Student: The target is a metal-dependent HD superfamily phosphohydrolase from bacteria, possibly just one domain of it. Its sequence: MLKSVFTELVSQYKNETAETLWLEINEHYNGKDRKYHNLIHLENMYKELLACKELITDWKTVLFALFYHDIIYKSTRNDNEEQSALLAEKRLKLINYPEDRIAKCKQLILATKSHLPVSDIDTNLFTDSDLSILGYDWETYYDYSKNVRKEYSFYPDILYKPGRKKVLQHFLSMTYIFKTDYFREKYEDNAKENIRKELTKL
The starting binder is a nanobody, numbered, like the target, sequentially along the chain: EVQLVESGGGLVQAGGSLRLSCAASGSLSNFLYMGWYRQAPGKQRVVVASIFSNGIIYYSNSVKGRFTISRDNAKNTVYLQMNSLKPEDTAVYYCWLLMELFQPYWGQGTQVTVSS

Computed backbone of the complex, before any changes:
């Protein structure tokens, strides 16, 4: 359960603040407009990260990044990751989390903007886990794509479809969608297949 | 970073004309389209017109035949010529731009008021 994971994590630093911060997390991810970027997304990422935990060097910082990385999300903004990272920083300072690990948390969150490869293995595993949905079975991928379409209802189809097409073409233009061998072996081929299939429907 | 600045709004009588300008600054190498949304009092922001980087133009049905969108590539500026204005065109008009990977940018908005 995400609540117990988060509150137990925060309690190691400032026990009396754990419930309040969880209520904030829960409120943001249960927002009425959160059709994909909700607690189900966090649960899926958590399971993916847990399955490769032995490859992760700073597990606690990766967990904080997980809970905060989409806490600010609007389809009409271009600074979701920056605002999410800023809120994470404020809350981690509140619980006296070490400054160098706060900086790493921000870098993890900011990396989800472009999912580009970096030298840090934790960052590559984190951004790969964020993309893991691309490699799930087609029915799950298609539900994800419909839920994203609903989150982007502000945009009429004539404006949405070219933007979505460019995002999908960007992934296909990369030599590898997934930066780590772990996620590439698990999801790469199926992600490309799913993306090509969605492109035929746009 | 990309910044958008609108100008040209104001008060005009029904049947009149206005020309809106939107100057874009910053790196624009990968934009998909620029255009205009408007927000009438108490309503949601809705698309008015867009011009794609390849030159294709879209107009909402409410403005087709009355509004013309154009772009000066050398100045990174998009224009909206609004003719035969009606009171229902009264709104704040927002310039907007979509970069690749679904990165939207918005101007601050310019008020257009059409009196009967």
């Amino acid at each position: 359960m995400l609540k117990s994971v988060f509150t137990e994590l925060v309690s190691q630093y400032k026990n009396e603040t754990a419930e309040t911060l969880w209520l904030e997390i829960n409120e943001h991810y249960n927002g009425k407009d959160r059709k994909y970027h909700n607690l189900i997304h966090l649960e899926n990422m958590y399971k993916e990260l847990l399955a490769c935990k032995e490859l992760i060097t700073d597990w606690k910082t990766v967990l904080f990044a997980l809970f905060y990385h989409d806490i600010i999300y609007k389809s009409t903004r271009n600074d979701n990751e920056e605002q999410s990272a800023l809120l994470a920083e404020k809350r981690l300072k509140l619980i006296n989390y070490p400054e160098d690990r706060i900086a790493k948390c921000k870098q993890l969150i900011l990396a989800t903007k472009s999912h580009l490869p970096v030298s840090d293995i934790d960052t590559n595993l984190f951004t790969d886990s964020d993309l893991s949905i691309l490699g799930y079975d087609w029915e799950t991928y298609y539900d994800y794509s419909k839920n994203v379409r609903k989150e982007y209802s502000f945009y009429p189809d004539i404006l949405y479809k070219p933007g979505r097409k460019k995002v999908l073409q960007h992934f296909l233009s990369m030599t590898y969608i997934f930066k780590t061998d772990y996620f590439r072996e698990k999801y790469e081929d199926n992600a490309k297949e799913n993306i090509r299939k969605e492109l035929t429907k746009l | 970073e990309v910044q958008l600045v609108e100008s040209g709004g104001g008060l005009v009588q029904a049947g009149g004309s206005l020309r809106l300008s939107c100057a874009a600054s910053g790196s624009l190498s990968n934009f998909l389209y620029m255009g205009w949304y408007r927000q009438a009092p108490g309503k949601q922001r809705v698309v008015v017109a867009s011009i794609f980087s390849n030159g294709i133009i879209y107009y909402s049905n409410s403005v087709k035949g009355r509004f013309t969108i154009s772009r000066d590539n050398a100045k990174n500026t998009v224009y909206l010529q609004m003719n035969s204005l009606k009171p229902e065109d009264t709104a704040v008009y927002y310039c907007w731009l979509l970069m690749e990977l679904f990165q939207p940018y918005w101007g601050q908005g310019t008020q257009v008021t059409v009196s009967s």
Every structure and outcome we discuss is computed by a prediction model; none has been confirmed by experiment.

The first mutant combines Phe102 to Ser, Gln103 to Leu and Pro104 to Ser. In the starting design, Phe102 sits among the target's Tyr152, Tyr155, Tyr160 and Gly163. Gln103 touches the target's Asn78, and Pro104 touches Thr76, Arg77 and Asn78, with a backbone hydrogen bond to Asn78. Is the binder predicted to bind the target better with these substitutions?

Tutor: No, much worse, by prediction. The model can't place this mutant reliably, so there are no new contacts to read. A likely factor is that serine is too small and polar to replace phenylalanine among those tyrosines, though three substitutions came together.

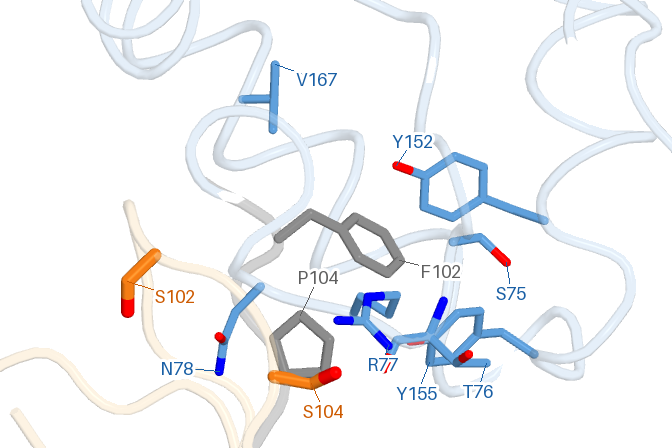
Pro104 to Ser and Phe102 to Ser, laid onto the earlier pose (old side chains gray, new ones orange, target blue), near the target's Asn78, Tyr152 and Tyr155. Throughout, dashed lines are the polar contacts of just the one model drawn; the text counts only contacts that most of the models share.

Student: Next, from the same starting design, Pro104 to Ser with Tyr105 to Trp. Pro104 has the contacts just described, and Tyr105 also rests on the target's Asn78. Does this variant show enhanced predicted affinity over the best design so far?

Tutor: No, the predicted affinity is strongly diminished. Again the pose is unreliable, so the contacts explain nothing, and the two substitutions can't be told apart.

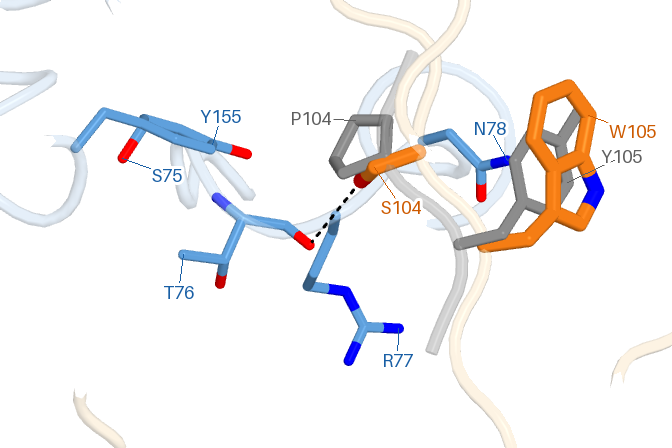
Pro104 to Ser and Tyr105 to Trp, near the target's Thr76, Arg77 and Asn78.

Student: Now Phe52 to Tyr, Tyr58 to Trp and Leu101 to Gly. Phe52 lies against the target's Leu159 and Pro162, Tyr58 against Ile158, and Leu101 against Val167 and His170. What predicted outcome for binding would you anticipate?

Tutor: A steep decline, according to the model. Tyr52 now hydrogen-bonds through its side chain to the backbone of the target's Ile158, and Trp58 still meets Ile158, but Gly101 has no lasting contact. Glycine has no side chain to offer Val167 and His170, which probably contributes.

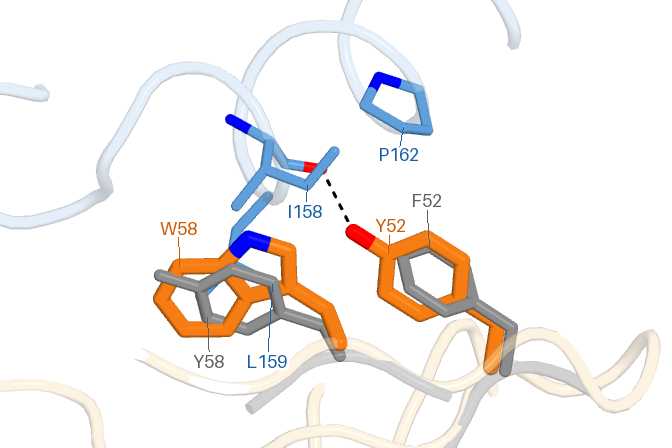
Phe52 to Tyr and Tyr58 to Trp, near the target's Ile158, Leu159 and Pro162.

Student: I only have budget for variants predicted to improve binding. Does Tyr33 to Phe with Phe102 to Ser qualify? Tyr33 touches the target's Leu159 and hydrogen-bonds to its backbone; Phe102 still sits among the tyrosines.

Tutor: It doesn't; predicted binding goes down sharply. No trustworthy pose emerges. Ser102 gives up an aromatic side chain in an aromatic pocket, a plausible cause, but this pair can't isolate it.

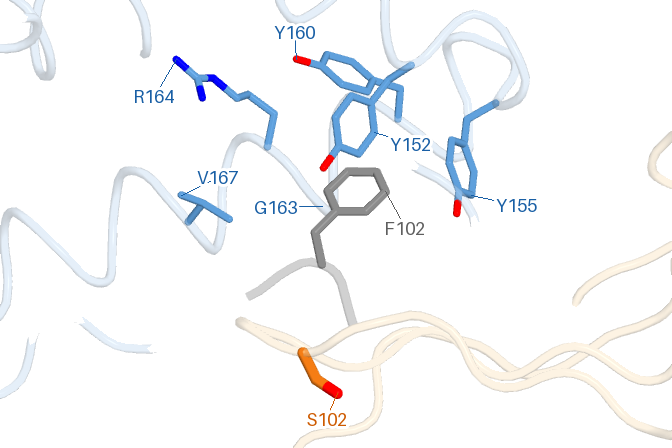
Phe102 to Ser, laid onto the earlier pose, near the target's Tyr152, Tyr155 and Tyr160.

Student: Judge Phe52 to Thr with Gln103 to Glu: does predicted binding to the target drop? Phe52 covers the target's Leu159 and Pro162, and Gln103 touches Asn78.

Tutor: Yes, it is predicted to drop, though less severely than in the earlier mutants. Thr52 loses its hold on the target, and Glu103 only grazes Asn78. Tyr33 gains a hydrogen bond to the backbone of Ile158 and Leu98 reaches Tyr155, while Leu101 loses His170. Threonine is smaller and more polar than phenylalanine, so it likely suits the oily Leu159 and Pro162 less well.

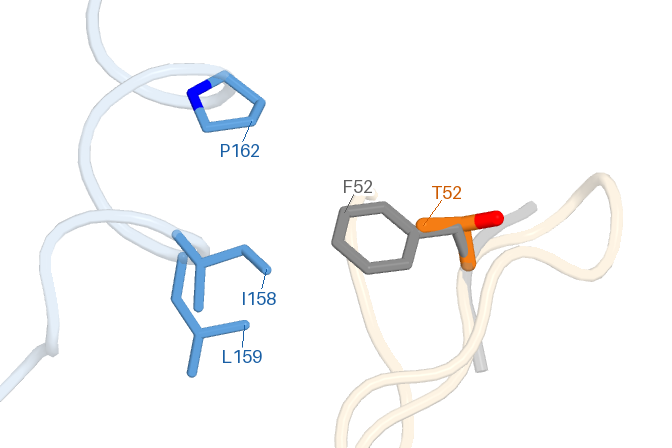
Phe52 to Thr, near the target's Ile158, Leu159 and Pro162.

Student: Is the binder predicted to bind better with Tyr33 to Trp, Phe52 to Ile and Tyr105 to Phe? The old residues touch the target's Leu159, Leu159 with Pro162, and Asn78, respectively.

Tutor: No, far worse, the model predicts. Trp33 keeps Leu159 but not the hydrogen bond, Ile52 makes no stable contact, and Phe105 only brushes Asn78. Glu100 does pick up the target's Lys166. The lost oily contact at position 52 may matter, but the trio leaves that open.

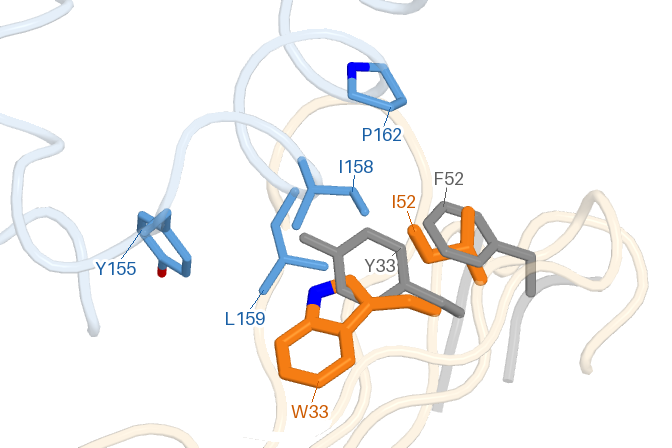
Tyr33 to Trp and Phe52 to Ile, near the target's Tyr155, Leu159 and Pro162.

Student: Consider Phe102 to Ser, Pro104 to Tyr and Tyr105 to Ile. Phe102 fills the tyrosine pocket, while Pro104 and Tyr105 meet the target around Asn78. Does this variant show enhanced predicted affinity over the best design so far, still the starting one?

Tutor: No, computed affinity is greatly diminished, and the pose can't be trusted. Ser102 is again present, and its small, polar side chain is a reasonable suspect, though not an isolated one.

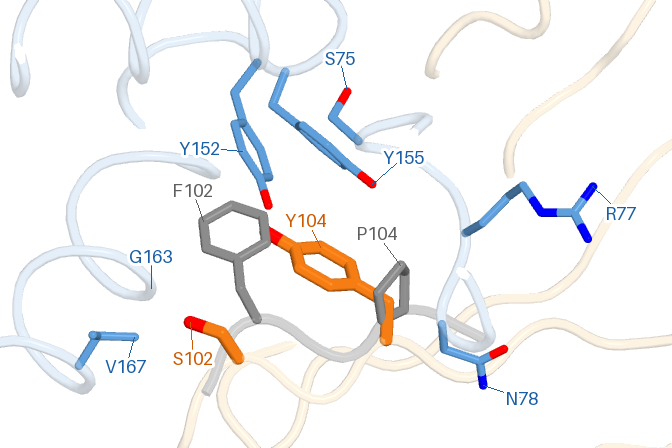
Pro104 to Tyr and Phe102 to Ser, near the target's Asn78, Tyr152 and Tyr155.

Student: If I tried Leu98 to Val and Gln103 to Leu, what predicted outcome would you anticipate? Leu98 makes only slight contact with the target's Gly163, and Gln103 touches Asn78.

Tutor: An improvement, by prediction. Both substitutions carry forward in the new best design so far. Val98 now lightly meets the target's Tyr155, and Leu103 skims Asn78 and Lys113. Elsewhere, Glu100 reaches Lys166 and Phe102 adds Arg164. The approach of oppositely charged Glu100 and Lys166 may help, but credit can't be split between the two substitutions.

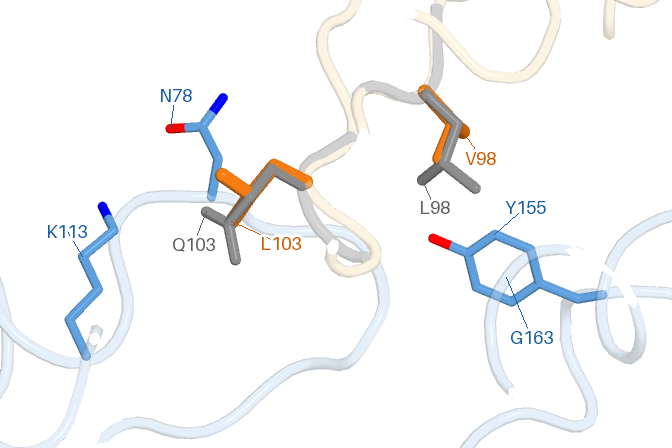
Gln103 to Leu and Leu98 to Val, near the target's Asn78, Lys113 and Tyr155.

Student: Building on that design, does Tyr33 to Phe, Pro104 to Ser and Tyr105 to Phe qualify for my budget? Tyr33 still touches the target's Leu159 and hydrogen-bonds to its backbone; Pro104 and Tyr105 still meet Asn78.

Tutor: It doesn't; predicted binding goes down. Phe33 touches Tyr155 and Leu159, Ser104 keeps the backbone hydrogen bond to Asn78, and Phe105 barely meets Asn78. Val47 and Ser50 gain contacts, but Tyr37 loses a hydrogen bond to the backbone of Phe154. This mixed exchange doesn't clearly explain the result.

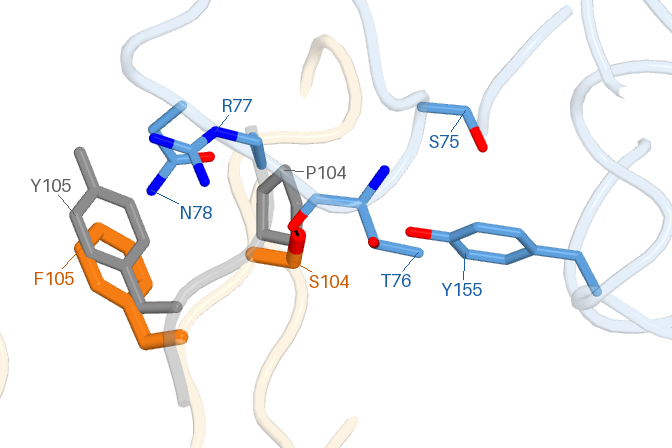
Pro104 to Ser and Tyr105 to Phe, near the target's Thr76, Asn78 and Tyr155.

Student: Judge the same mutant without the change at 105, so just Tyr33 to Phe and Pro104 to Ser, replacing the same contacts with the target's Leu159 and Asn78. Does predicted binding drop?

Tutor: Yes, it still drops in the prediction, so Phe105 isn't needed for the decline. Phe33 meets Tyr155 and Leu159, and Ser104 hydrogen-bonds to Tyr155 as well as, through its backbone, to Asn78. Val47, Tyr58 and Trp96 gain contacts; Tyr37's hydrogen bond and Tyr105's contact with Asn78 disappear. The contacts don't settle why.

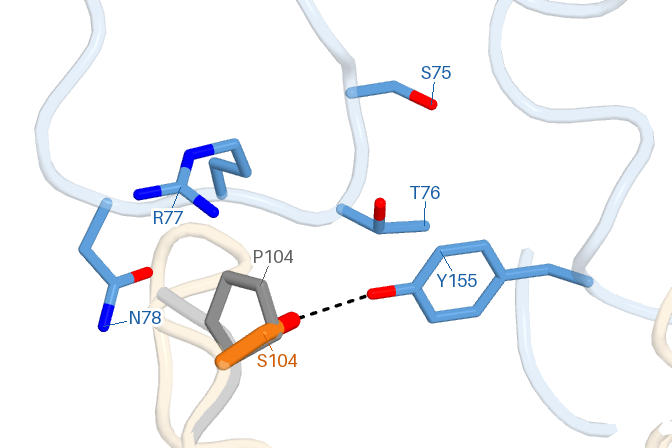
Pro104 to Ser, near the target's Thr76, Asn78 and Tyr155.

Student: Is the binder predicted to bind better with Phe102 to Tyr and Leu103 to Asp? Phe102 now touches the target's Tyr152, Tyr155, Tyr160, Gly163 and Arg164; Leu103 lightly meets Asn78 and Lys113.

Tutor: No, much worse, the model expects. Yet Tyr102 keeps most of the pocket, adds Val167, and hydrogen-bonds to the backbones of Tyr160 and Arg164. Asp103 hydrogen-bonds to Asn78. Tyr102 does lose Tyr155, Leu32 loses Lys166, and Tyr105 loses Asn78. Those losses hardly account for so large a fall.

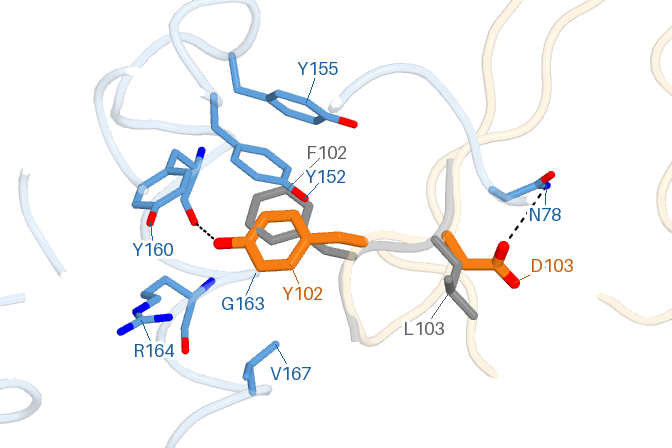
Phe102 to Tyr and Leu103 to Asp, near the target's Asn78, Tyr160 and Arg164.

Student: Does Tyr33 to Trp, Tyr58 to Pro and Leu101 to Phe show enhanced predicted affinity? The old side chains touch the target's Leu159, Ile158, and Val167 with His170, respectively.

Tutor: No, predicted affinity is severely diminished. Trp33 spreads over Phe154, Tyr155, Pro156 and Leu159, and Phe101 adds Lys166 to its old partners. Pro58, however, loses the target, Glu100 loses Lys166, and Tyr37 loses its hydrogen bond. Losing Tyr58's aromatic side chain beside Ile158 probably hurts, but the other changes cloud the picture.

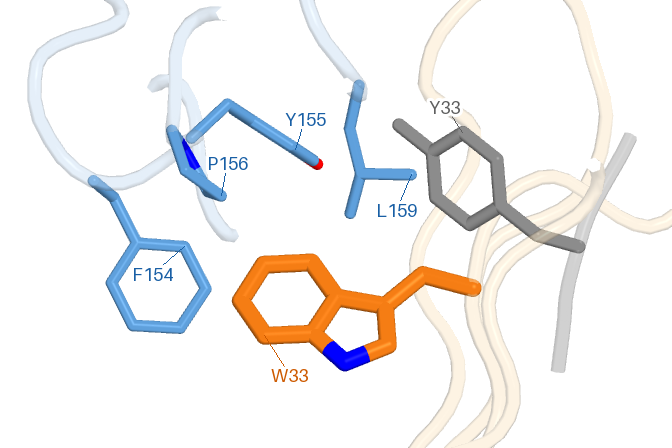
Tyr33 to Trp, near the target's Phe154, Tyr155 and Leu159.

Student: What predicted outcome would you anticipate for Tyr33 to Phe and Pro104 to Ser again, now joined by Phe52 to Leu? Phe52 currently covers the target's Ile158, Leu159 and Pro162; the other two have their familiar contacts with Leu159 and Asn78.

Tutor: An improvement, by prediction, and all three substitutions carry forward. The same pair without Leu52 was predicted worse, so Leu52 makes the difference in this setting. It keeps Leu159, Phe33 meets Tyr155 and Leu159, and Ser104 retains its backbone hydrogen bond to Asn78. Ser50, Ile56 and Tyr58 gain contacts, while Tyr37, Trp96 and Tyr105 each lose one. Leucine stays oily but is less bulky than phenylalanine, which may let neighbors settle better.

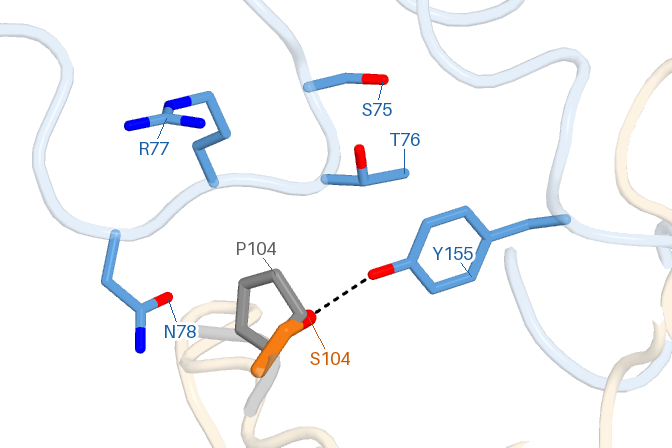
Pro104 to Ser, near the target's Thr76, Asn78 and Tyr155.

Student: From this new best design so far, does Phe102 to Ser with Tyr105 to Phe qualify? Phe102 now also reaches the target's Arg164 and Val167, and Tyr105 only skims Asn78.

Tutor: It doesn't; predicted binding falls sharply, with no dependable pose. Tyr105 had little contact to lose, so losing Phe102's large aromatic side chain is the likelier problem.

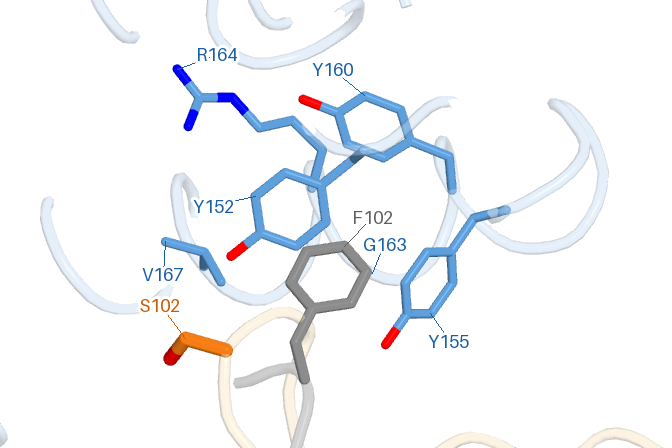
Phe102 to Ser, near the target's Tyr152, Tyr160 and Val167.

Student: Judge Phe33 to Ser with Ser50 to Tyr. Phe33 touches the target's Tyr155 and Leu159, and Ser50 touches Leu159. Does predicted binding drop?

Tutor: Yes, drastically, in the prediction, and the pose is unreliable. Ser33 is probably too small and polar for Phe33's place, but the much bulkier Tyr50 could equally be at fault.

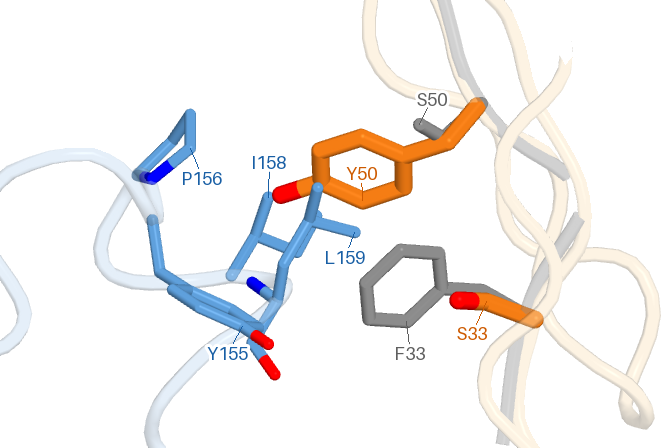
Phe33 to Ser and Ser50 to Tyr, laid onto the earlier pose, near the target's Tyr155 and Leu159.

Student: Is the binder predicted to bind better with Leu52 to Val and Glu100 to Ser? Leu52 touches the target's Leu159, while Glu100 forms a salt bridge with Lys166.

Tutor: No, far worse, according to the model, which finds no reliable pose. Serine can't supply the negative charge that pairs with Lys166, a likely contributor, though Val52 arrived at the same time.

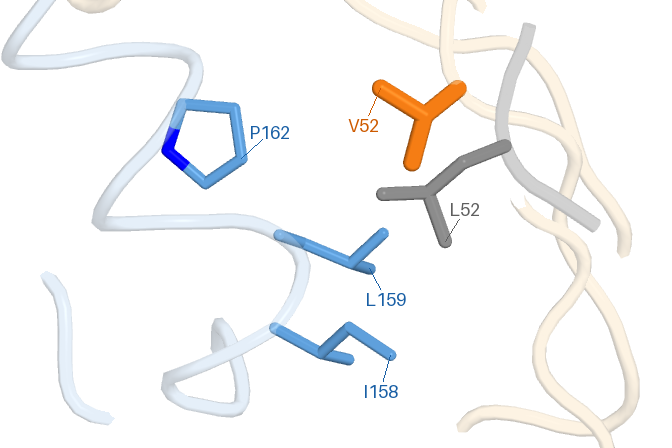
Leu52 to Val, near the target's Ile158, Leu159 and Pro162.

Student: Does Leu52 to Asn, Tyr58 to Lys and Leu103 to Ser show enhanced predicted affinity? Leu52 meets the target's Leu159, Tyr58 meets Pro156 and Ile158, and Leu103 grazes Asn78.

Tutor: No, predicted affinity is heavily diminished, and the pose is again uncertain. Polar Asn52 and charged Lys58 likely fit poorly against those oily target residues, but their effects aren't separated.

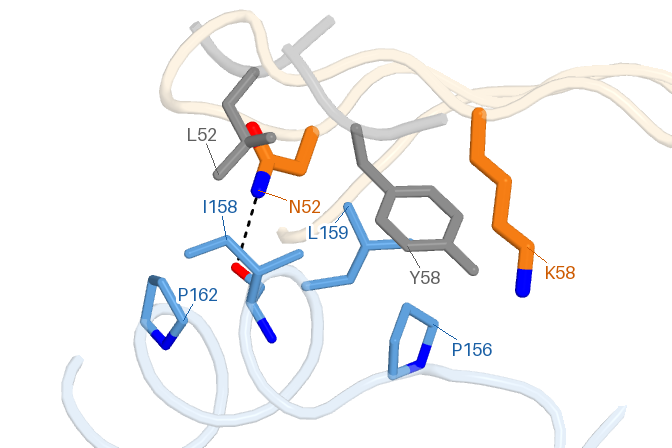
Leu52 to Asn and Tyr58 to Lys, near the target's Pro156, Ile158 and Leu159.

Student: What predicted outcome would you anticipate for Asn30 to Gly, Trp96 to Phe and Phe102 to Ser? Asn30 has no lasting target contact, Trp96 touches the target's Phe154 and Tyr155, and Phe102 fills its usual pocket.

Tutor: A severe decline, by prediction, without a credible pose. Ser102 once more removes the large aromatic group from the tyrosine pocket, the likeliest cause, though Phe96 may add to it.

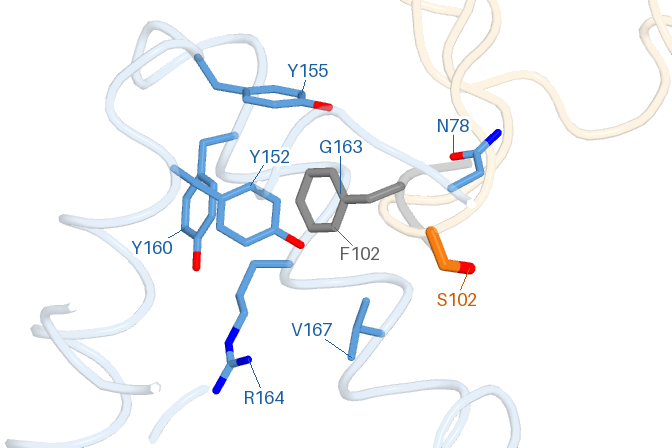
Phe102 to Ser, laid onto the earlier pose, near the target's Tyr152, Tyr155 and Tyr160.

Student: So which design ends up as the best?

Tutor: The one that added Phe33, Leu52 and Ser104 to Val98 and Leu103. The model predicts stronger binding for it than for the starting design, and its sequence is: EVQLVESGGGLVQAGGSLRLSCAASGSLSNFLFMGWYRQAPGKQRVVVASILSNGIIYYSNSVKGRFTISRDNAKNTVYLQMNSLKPEDTAVYYCWLVMELFLSYWGQGTQVTVSS

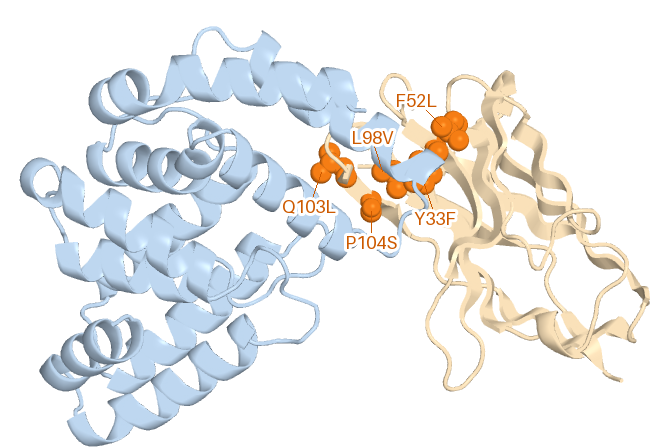
The whole final complex, target pale blue and binder pale orange, with the side chains that differ from the start as orange spheres.

Student: What does this target want from a binder?

Tutor: The predictions favor a large aromatic at 102, set among the target's Tyr152, Tyr155 and Tyr160. Every mutant with Ser102 was predicted to fare far worse, though always with other substitutions. Phe is the safer choice by these predictions, since Tyr102 also lost out, alongside Asp103.

At 33, Phe works in the best design, touching Tyr155 and Leu159; Trp and Ser appear only in losing combinations. At 52, Leu is favored against Leu159, and its benefit is isolated only alongside Phe33 and Ser104. Tyr, Thr, Ile, Val and Asn all sat in losing mutants, so being oily isn't enough by itself.

The predictions also favor keeping Glu100 opposite Lys166, Leu101 by Val167 and His170, and aromatic residues at 58 and 96 near Pro156, Ile158, Phe154 and Tyr155. That support is softer, because changes there always came in company. Ser104 can hold Asn78 through its backbone, but its value depends on its partners.

Avoid shrinking 102, and be wary of polar or charged residues at 52 and 58, or acidic ones at 103. Above all, don't simply count contacts: some mutants gained several and still had weaker predicted binding.